Designing a minibinder for FAD synthase

The target is FAD synthase from Halalkalicoccus jeotgali.

Target sequence: MVRALAQGTFDLLHPGHIHYLEEAARMGDELYVIVARSANVTHKRAPVLDGRQRRDMIGALEVVDHALLGHESDIFVPIEEIDPDVIVLGHDQHHDEAAIERALGDRGIDCGVRRASPRDPAYDGELLSTGRIVDRICERRC

Starting binder: SLEAILADPEAALRYLQANFFDLSDIFGMKDEDVPPEDRERLRRLRALVYGGLKAAAAKLEDEAKRRELVDLTEVIKNN

In silico complex, binder last:
């Protein structure tokens, strides 16, 4: 039984999110998804949607076996509890995969690190980011 | 505020632990991946976060917590 783990904010869902999670599901027998709380962080804009709503939306996806909210103060706590075999990073995230794997190992998490492939737009104008969805909403309704 | 969080060593550790993947991504971005109008803001953010985490580590008395703060900070910085 291979447990795959994905993580992210998953605010306004878009097909890029679905592709990422489909790729992650193919790398294991079960897919766990940690949905970030991000409740008290000022380094970026707060998510549009409440974390519970985001978790519930992710949990409703067919390819997702378990959706969880992240720990309020330590993302590694739920990762340790899940004990995944592989963590899957998004194609556009700027991580050193080997360094992440070592950091997890230093905390006793024996977990491979893989990366999802990119997804091309299916048609002109397909929106593949939450920011672009927000921009479109503001353009049309502001 | 982020400055206030970073000034408290226990809060700074929790901030780093809670946001590890976001911070790793932010520090790994290259200028060509960042819109020109955001590049200076991103550089200031990185400097604030890194400097704050380093200062917090110097104040953190619990050796195990200090070691974790230092190690995770270096993972992010060296990304």
């Amino acid at each position: 039984m291979v447990r795959a783990l994905a993580q992210g904010t998953f605010d306004l869902l878009h097909p890029g999110h679905i592709h990422y999670l489909e790729e992650a599901a193919r790398m294991g027998d079960e897919l766990y998804v940690i949905v970030a709380r991000s409740a008290n962080v000022t380094h970026k804009r707060a998510p549009v949607l409440d974390g519970r709503q985001r978790r519930d939306m992710i949990g409703a996806l067919e390819v997702v076996d378990h959706a969880l909210l992240g720990h309020e103060s330590d993302i590694f706590v739920p990762i340790e509890e899940i004990d995944p075999d592989v963590i899957v990073l998004g194609h556009d995230q700027h991580h050193d995969e080997a360094a992440i794997e070592r950091a997890l190992g230093d905390r006793g998490i024996d977990c491979g690190v893989r990366r999802a492939s990119p997804r091309d737009p299916a048609y002109d104008g397909e929106l593949l980011s939450t920011g672009r969805i927000v921009d479109r909403i503001c353009e049309r309704r502001c | 505020s982020l400055e206030a969080i970073l000034a408290d060593p226990e809060a700074a550790l929790r901030y780093l632990q809670a946001n590890f993947f976001d911070l790793s991504d932010i520090f790994g971005m290259k200028d060509e991946d960042v819109p020109p109008e955001d590049r200076e803001r991103l550089r200031r953010l990185r400097a604030l976060v890194y400097g704050g985490l380093k200062a917090a580590a110097a104040k953190l008395e619990d050796e195990a917590k200090r070691r974790e703060l230092v190690d995770l900070t270096e993972v992010i910085k060296n990304n």

All structures and binding outcomes here are computed predictions, and none has been measured.

1. Problem: If I introduce Q17Y and F21Y into the starting binder, does predicted binding go down? Solution: Yes, it drops sharply. In the binder's second helix, Gln17 lies against target Asp74, while Phe21 nestles among target Gln7, Ile75, Ile79, Ile87, His95 and Ile100. The variant has no reliable docked structure. Tyrosine's hydroxyl may suit that largely hydrophobic pocket poorly, though the two mutations are not separated here. The starting design remains the parent.

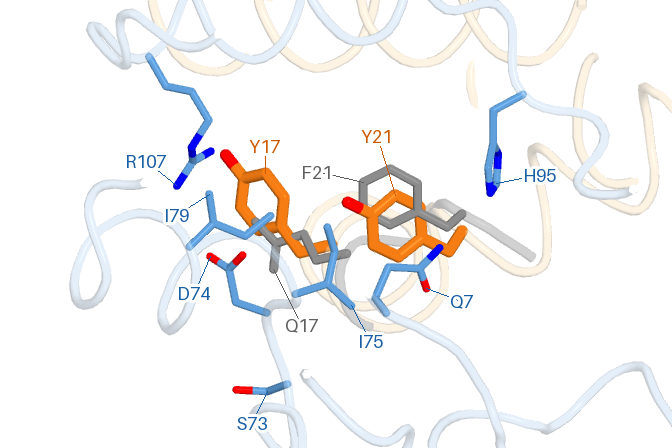
F21Y and Q17Y near target Gln7, Asp74, Ile75, Ile79 and His95, with old side chains gray, new ones orange and target residues blue. Each close-up shows one of several predicted models, with close polar atoms joined by dashes; the text goes by what most predictions agree on, which may be fewer bonds.

2. Problem: Is the R14Q, Q17Y, E68W variant worth pursuing for binding? Solution: No, it is predicted to bind worse. Gln14 adds a hydrogen bond to target Ser73, and Tyr17 reaches target Phe76. In the fourth helix, however, Trp68 trades glutamate's salt bridge with target Arg107 for packing against Ala103, Asp106 and Arg107. Binder Tyr15 also loses its hydrogen bond to target His43. The lost polar contacts may outweigh the gains, and the parent stays.

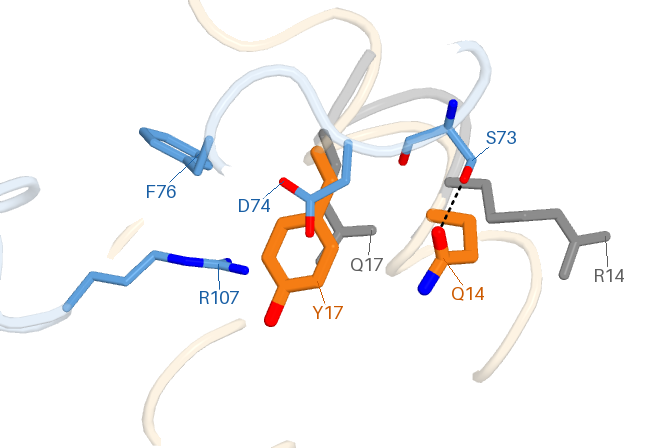
Q17Y and R14Q beside target Ser73, Asp74, Phe76 and Arg107.

3. Problem: Compare the D25S variant with the parent: which is predicted to bind more tightly? Solution: Neither; they look about equivalent. Binder Asp25 hydrogen-bonds to the side chain and backbone of target His94, whereas the shorter serine only grazes that loop. These bonds seem to add little overall, perhaps because water competes for them. Asp25 is retained.

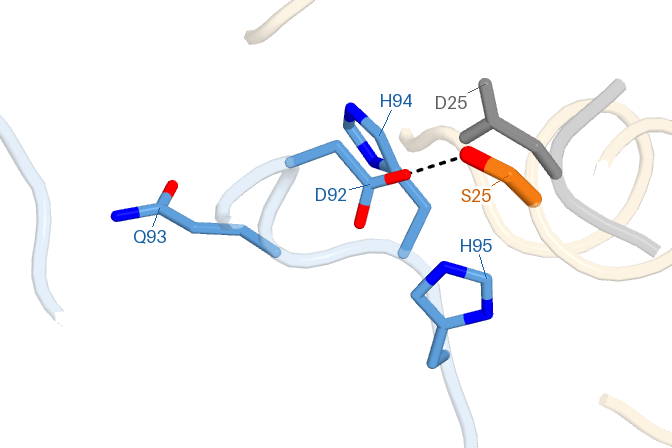
D25S beside target Asp92, Gln93, His94 and His95.

4. Problem: True or false: with F21A, the binder is no longer predicted to bind as well as the parent. Solution: True, it fares far worse. Alanine removes the ring that fills the target's isoleucine-lined pocket, and no dependable binding mode emerges. This single mutation suggests that Phe21 anchors the interface, so it stays.

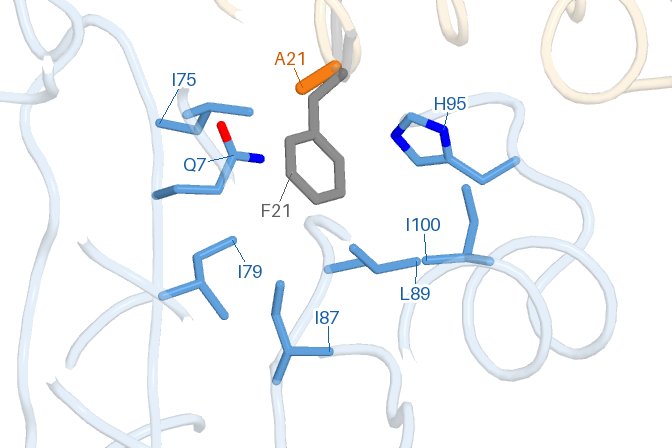
F21A overlaid on the parent's pose, among target Gln7, Ile75, Ile79, Ile87, His95 and Ile100.

5. Problem: If I introduce Q17R and D22E, does predicted binding go down? Solution: No, it goes up. Arg17 keeps glutamine's backbone hydrogen bond with target Ile75 and adds a salt bridge to target Asp74, despite sitting near the like charge of Arg107. Glu22 gives up aspartate's salt bridge with target Lys44 and rests against Val41. The new charge pair is a plausible source of the gain, but neither mutation is tested alone. Both enter the new parent.

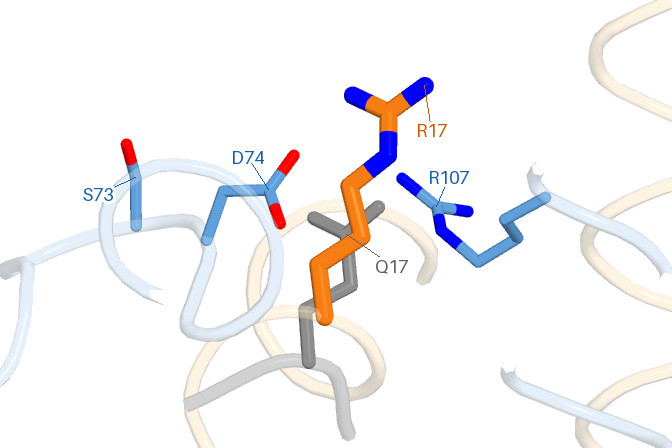
Q17R with target Ser73, Asp74 and Arg107.

6. Problem: Is the A18D, F21Y, I26V variant worth pursuing for binding? Solution: No, its predicted binding is much worse. In the parent, Ala18 sits against target Ser73, Phe21 fills the pocket, and Ile26 touches target Val41 and Thr42. The variant cannot be placed with confidence. Tyr21 is again a suspect, although Asp18 also brings negative charge toward target Glu72 and Asp74. None of these mutations is kept.

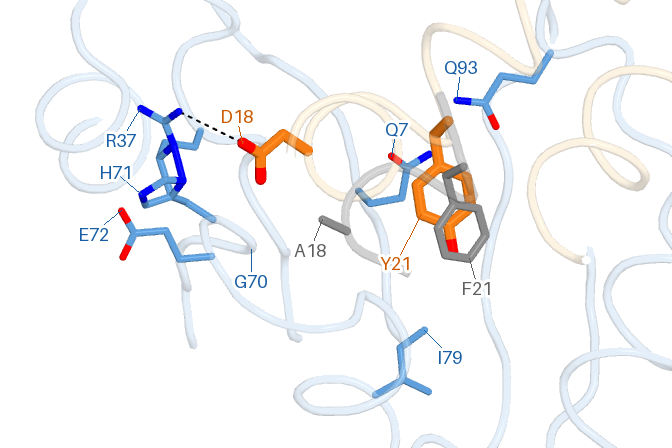
F21Y and A18D with target residues including Gln7, Glu72, Ile79 and Gln93.

7. Problem: Compare the F21E variant with the parent: which is predicted to bind more tightly? Solution: The parent, by a wide margin. The variant yields no trustworthy complex. Glutamate lacks the ring's broad nonpolar surface, and burying its charge among the target's isoleucines would probably be costly.

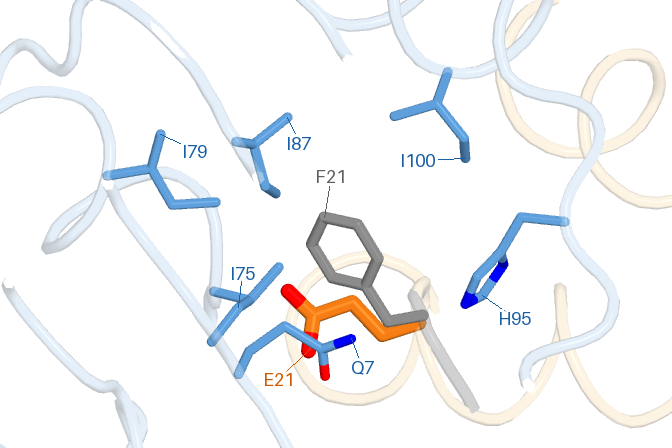
F21E superimposed on the parent's pose, near target Gln7, Ile75, Ile79, Ile87, His95 and Ile100.

8. Problem: True or false: with A18T and L45S, the binder is no longer predicted to bind as well as the parent. Solution: True, it binds less well in the model. Thr18 keeps alanine's contact with target Ser73, hydrogen-bonds to its backbone and reaches Asn40. In the third helix, Ser45 loses leucine's light contact with target Val41, Thr42 and His43. The contacts do not clearly explain the decline, though both new residues favor helices less than the old ones. The parent stays.

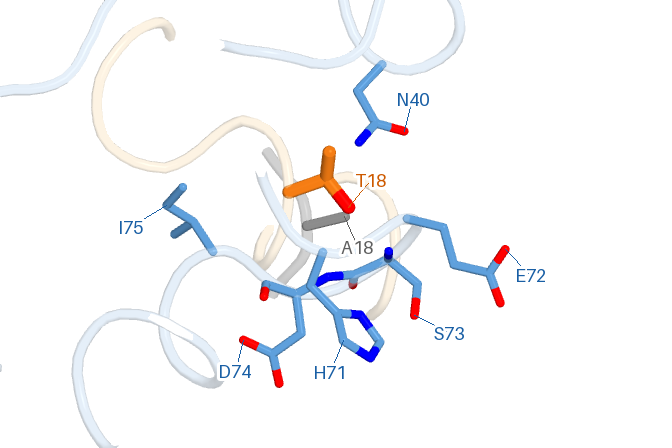
A18T near target Asn40, Glu72, Ser73 and Asp74.

9. Problem: If I introduce L23F, does predicted binding go down? Solution: No, it holds about steady. Leucine and phenylalanine at this second-helix position both lean on target Val41. The larger ring finds no further partner, which may explain the lack of gain. Leu23 remains.

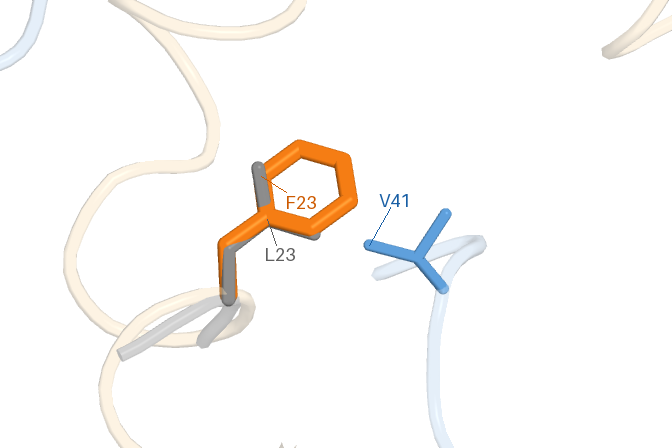
L23F next to target Val41.

10. Problem: Is the M29W, E68H variant worth pursuing for binding? Solution: No, it is predicted to bind far worse. Trp29, in a binder loop, lies against target His94 as methionine does. His68 still touches target Arg107 but forfeits the salt bridge. As in variant 2, losing that acid accompanies a decline, though the bulky tryptophan could also contribute. Neither mutation is carried forward.

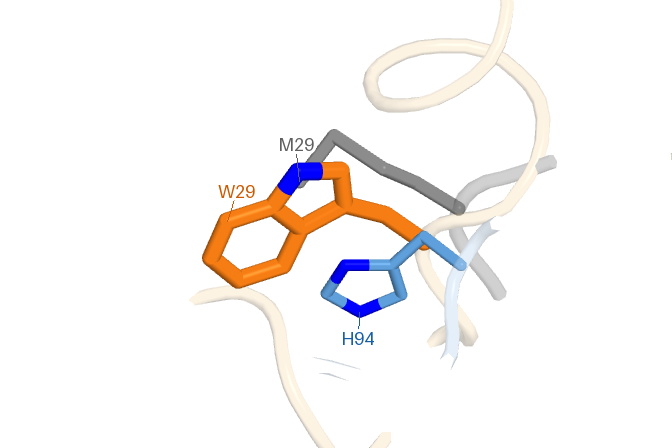
M29W next to target His94.

11. Problem: Compare the F21V variant with the parent: which is predicted to bind more tightly? Solution: The parent does, by far. No convincing docked arrangement is found for the variant. Valine is hydrophobic but short and branched, so the target's pocket appears to need phenylalanine's size and shape as well as its nonpolar character.

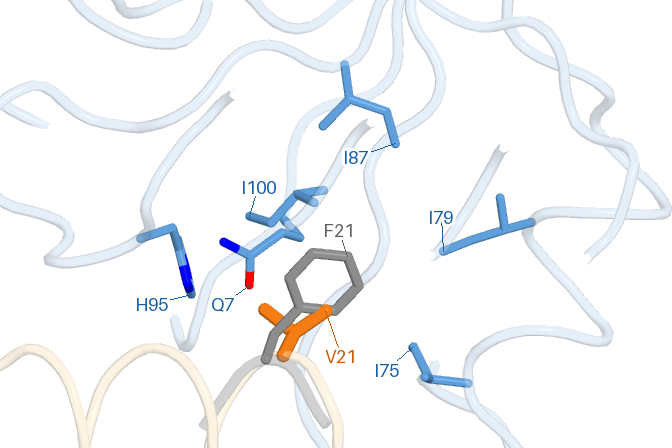
F21V with target Gln7, Ile75, Ile79, Ile87, His95 and Ile100.

12. Problem: True or false: with L45V, the binder is no longer predicted to bind as well as the parent. Solution: False; it is expected to bind about as well. Leu45 only brushes the target loop from Val41 to His43, and Val45 settles against His43. Exchanging one modest hydrophobic contact for another seems to matter little, and the parent is unchanged.

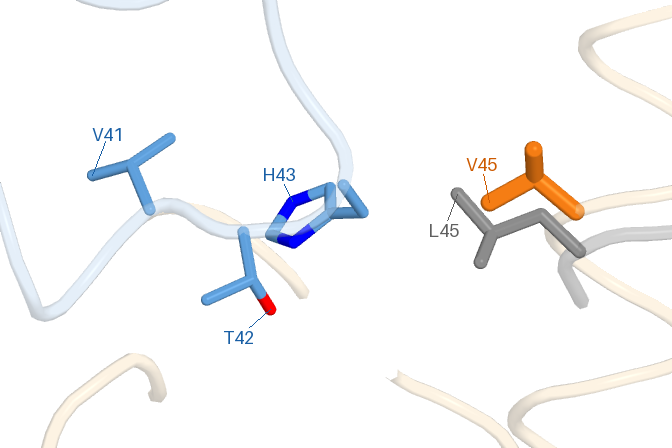
L45V beside target Val41, Thr42 and His43.

13. Problem: If I introduce V75Q, does predicted binding go down? Solution: No, it goes up. In the binder's fourth helix, Val75 touches target Ala99 and Ala103. Glutamine keeps the Ala103 contact, reaches Arg102 and hydrogen-bonds to Asp106. A longer polar side chain apparently suits this charged stretch of target helix, even though binder Asn79 loses contacts with target His94 and His95. This variant becomes the parent.

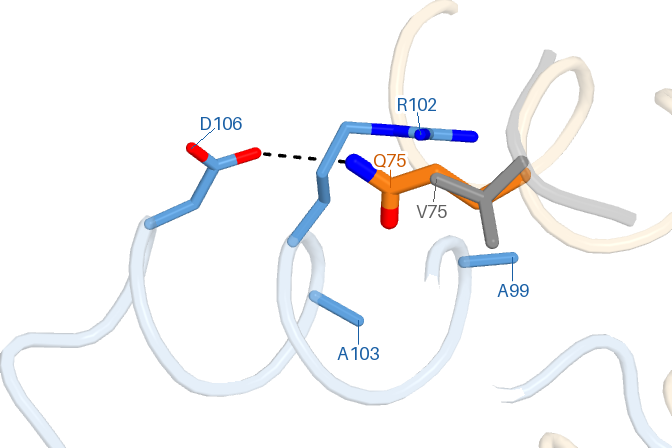
V75Q with target Ala99, Arg102, Ala103 and Asp106.

14. Problem: Is the R17E, M29F variant worth pursuing for binding? Solution: No, predicted binding falls steeply. The parent's Arg17 pairs with target Asp74, and its Met29 touches target His43 and His94. The variant's placement is uncertain. Reversing the charge at position 17 likely turns attraction to Asp74 into repulsion, but Phe29 may share the blame. The parent stays.

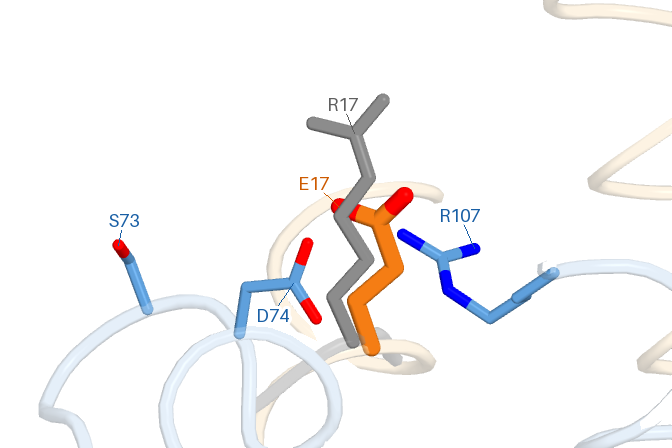
R17E near target Ser73, Asp74 and Arg107.

15. Problem: Compare the D25G, L42Q variant with the parent: which is predicted to bind more tightly? Solution: The parent, by a large margin. Gly25 loses the hydrogen bonds to target His94, and Gln42, in the third helix, loses leucine's packing against target His43. Serine at position 25 sheds the same bonds with little effect in variant 3, so likelier causes are glycine loosening the helix, the lost hydrophobic contact, or both. Neither mutation is kept.

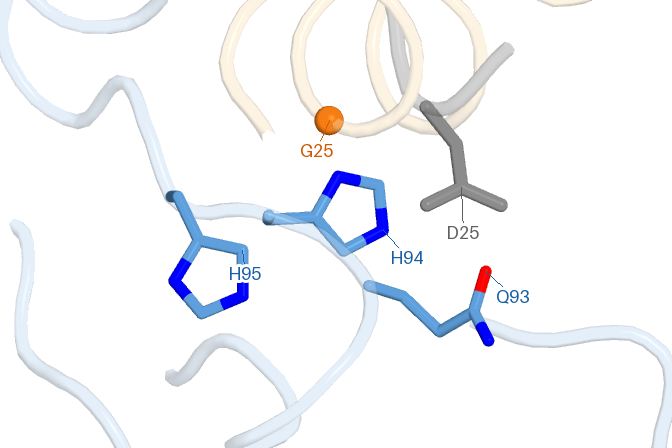
D25G beside target Gln93, His94 and His95.

16. Problem: True or false: with Y15M and L45F, the binder is no longer predicted to bind as well as the parent. Solution: False; its predicted binding improves. Tyr15 and Leu45 only skim target Asn40 and Thr42, respectively. Met15 now packs against target Val41, and Phe45 against Val41 and Thr42, while binder Glu22 and Ile26 leave Val41. The pair seems to give this loop a better hydrophobic cover, and both mutations join the parent.

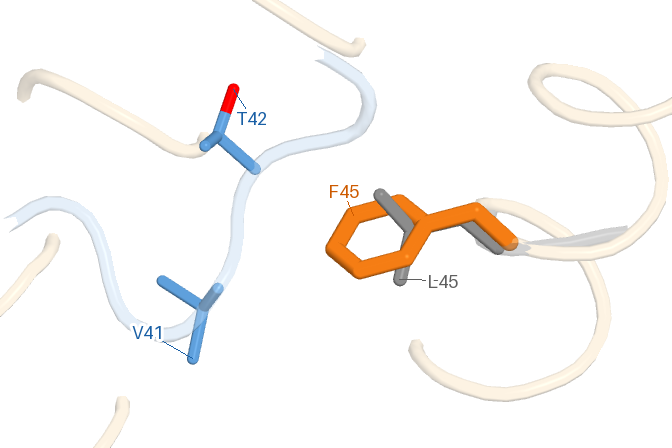
L45F with target Val41 and Thr42.

17. Problem: If I introduce F21A and L72N, does predicted binding go down? Solution: Yes, it drops heavily. Alanine takes the ring out of the pocket, and asparagine replaces the fourth-helix leucine that rests on target Phe76. No credible complex results. F21A alone is similarly damaging in variant 4, so this says little about Asn72. The parent stays.

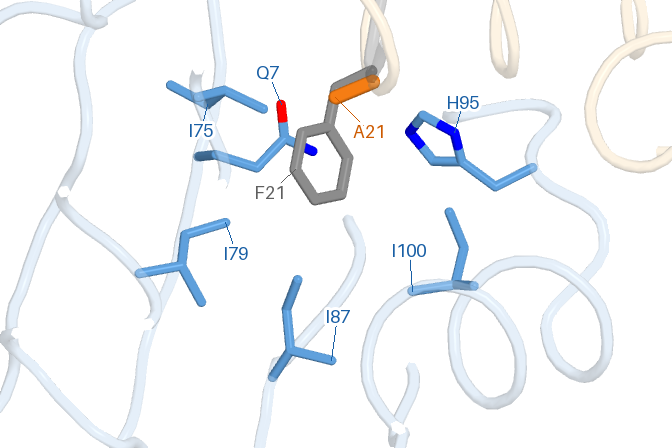
F21A laid onto the parent's pose, among target Gln7, Ile75, Ile79, Ile87, His95 and Ile100.

18. Problem: Is the L42V, E68D, D71S variant worth pursuing for binding? Solution: Yes, it is predicted to bind better. Val42 preserves the contact with target His43, and Asp68 preserves the salt bridge with target Arg107. Binder Asp71 sits close to the like charge of target Asp106, whereas Ser71 hydrogen-bonds to it. Relieving that repulsion is an appealing explanation, though no variant isolates it. All three mutations are carried forward.

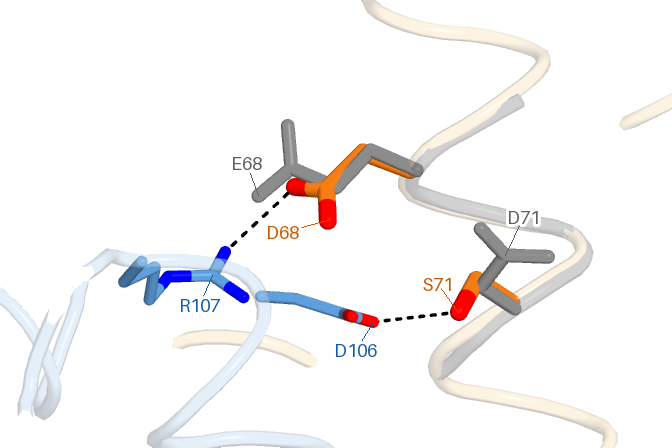
E68D and D71S with target Asp106 and Arg107.

Variant 18 is the best design overall, with a confidently modelled interface and far better predicted binding than the start. It carries Y15M, Q17R, D22E, L42V, L45F, E68D, D71S and V75Q.

Final binder: SLEAILADPEAALRMLRANFFELSDIFGMKDEDVPPEDRERVRRFRALVYGGLKAAAAKLEDEAKRRDLVSLTEQIKNN

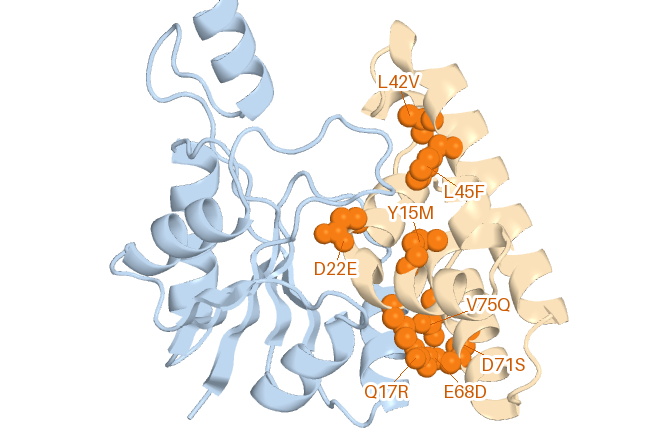
The whole final complex, with the target pale blue, the binder pale orange and side chains that differ from the start as orange spheres.

Above all, the predictions favor phenylalanine at binder position 21, filling the target pocket of Gln7, Ile75, Ile79, Ile87, His95 and Ile100. Alanine, valine and glutamate each fare far worse alone, as does tyrosine in both combinations tried.

Around that anchor, they favor matching the target's charges: arginine at binder position 17 for Asp74, an acid at 68 for Arg107, and neutral hydrogen-bonding residues at 71 and 75 for Asp106. Against the target loop from Val41 to His43, they favor hydrophobic side chains, such as the binder's Met15, Val42 and Phe45. Of these preferences, only Gln75 is isolated by a single mutation.

Binder position 23 tolerates phenylalanine and position 25 tolerates serine, without predicted gain. The predictions caution against placing acids opposite target Asp74 or Asp106, removing the partner of Arg107, or making binder positions 42 and 45 polar. Aspartate or threonine at 18, glycine at 25 and aromatic rings at 29 appear only in unfavorable combinations, so their individual costs remain uncertain.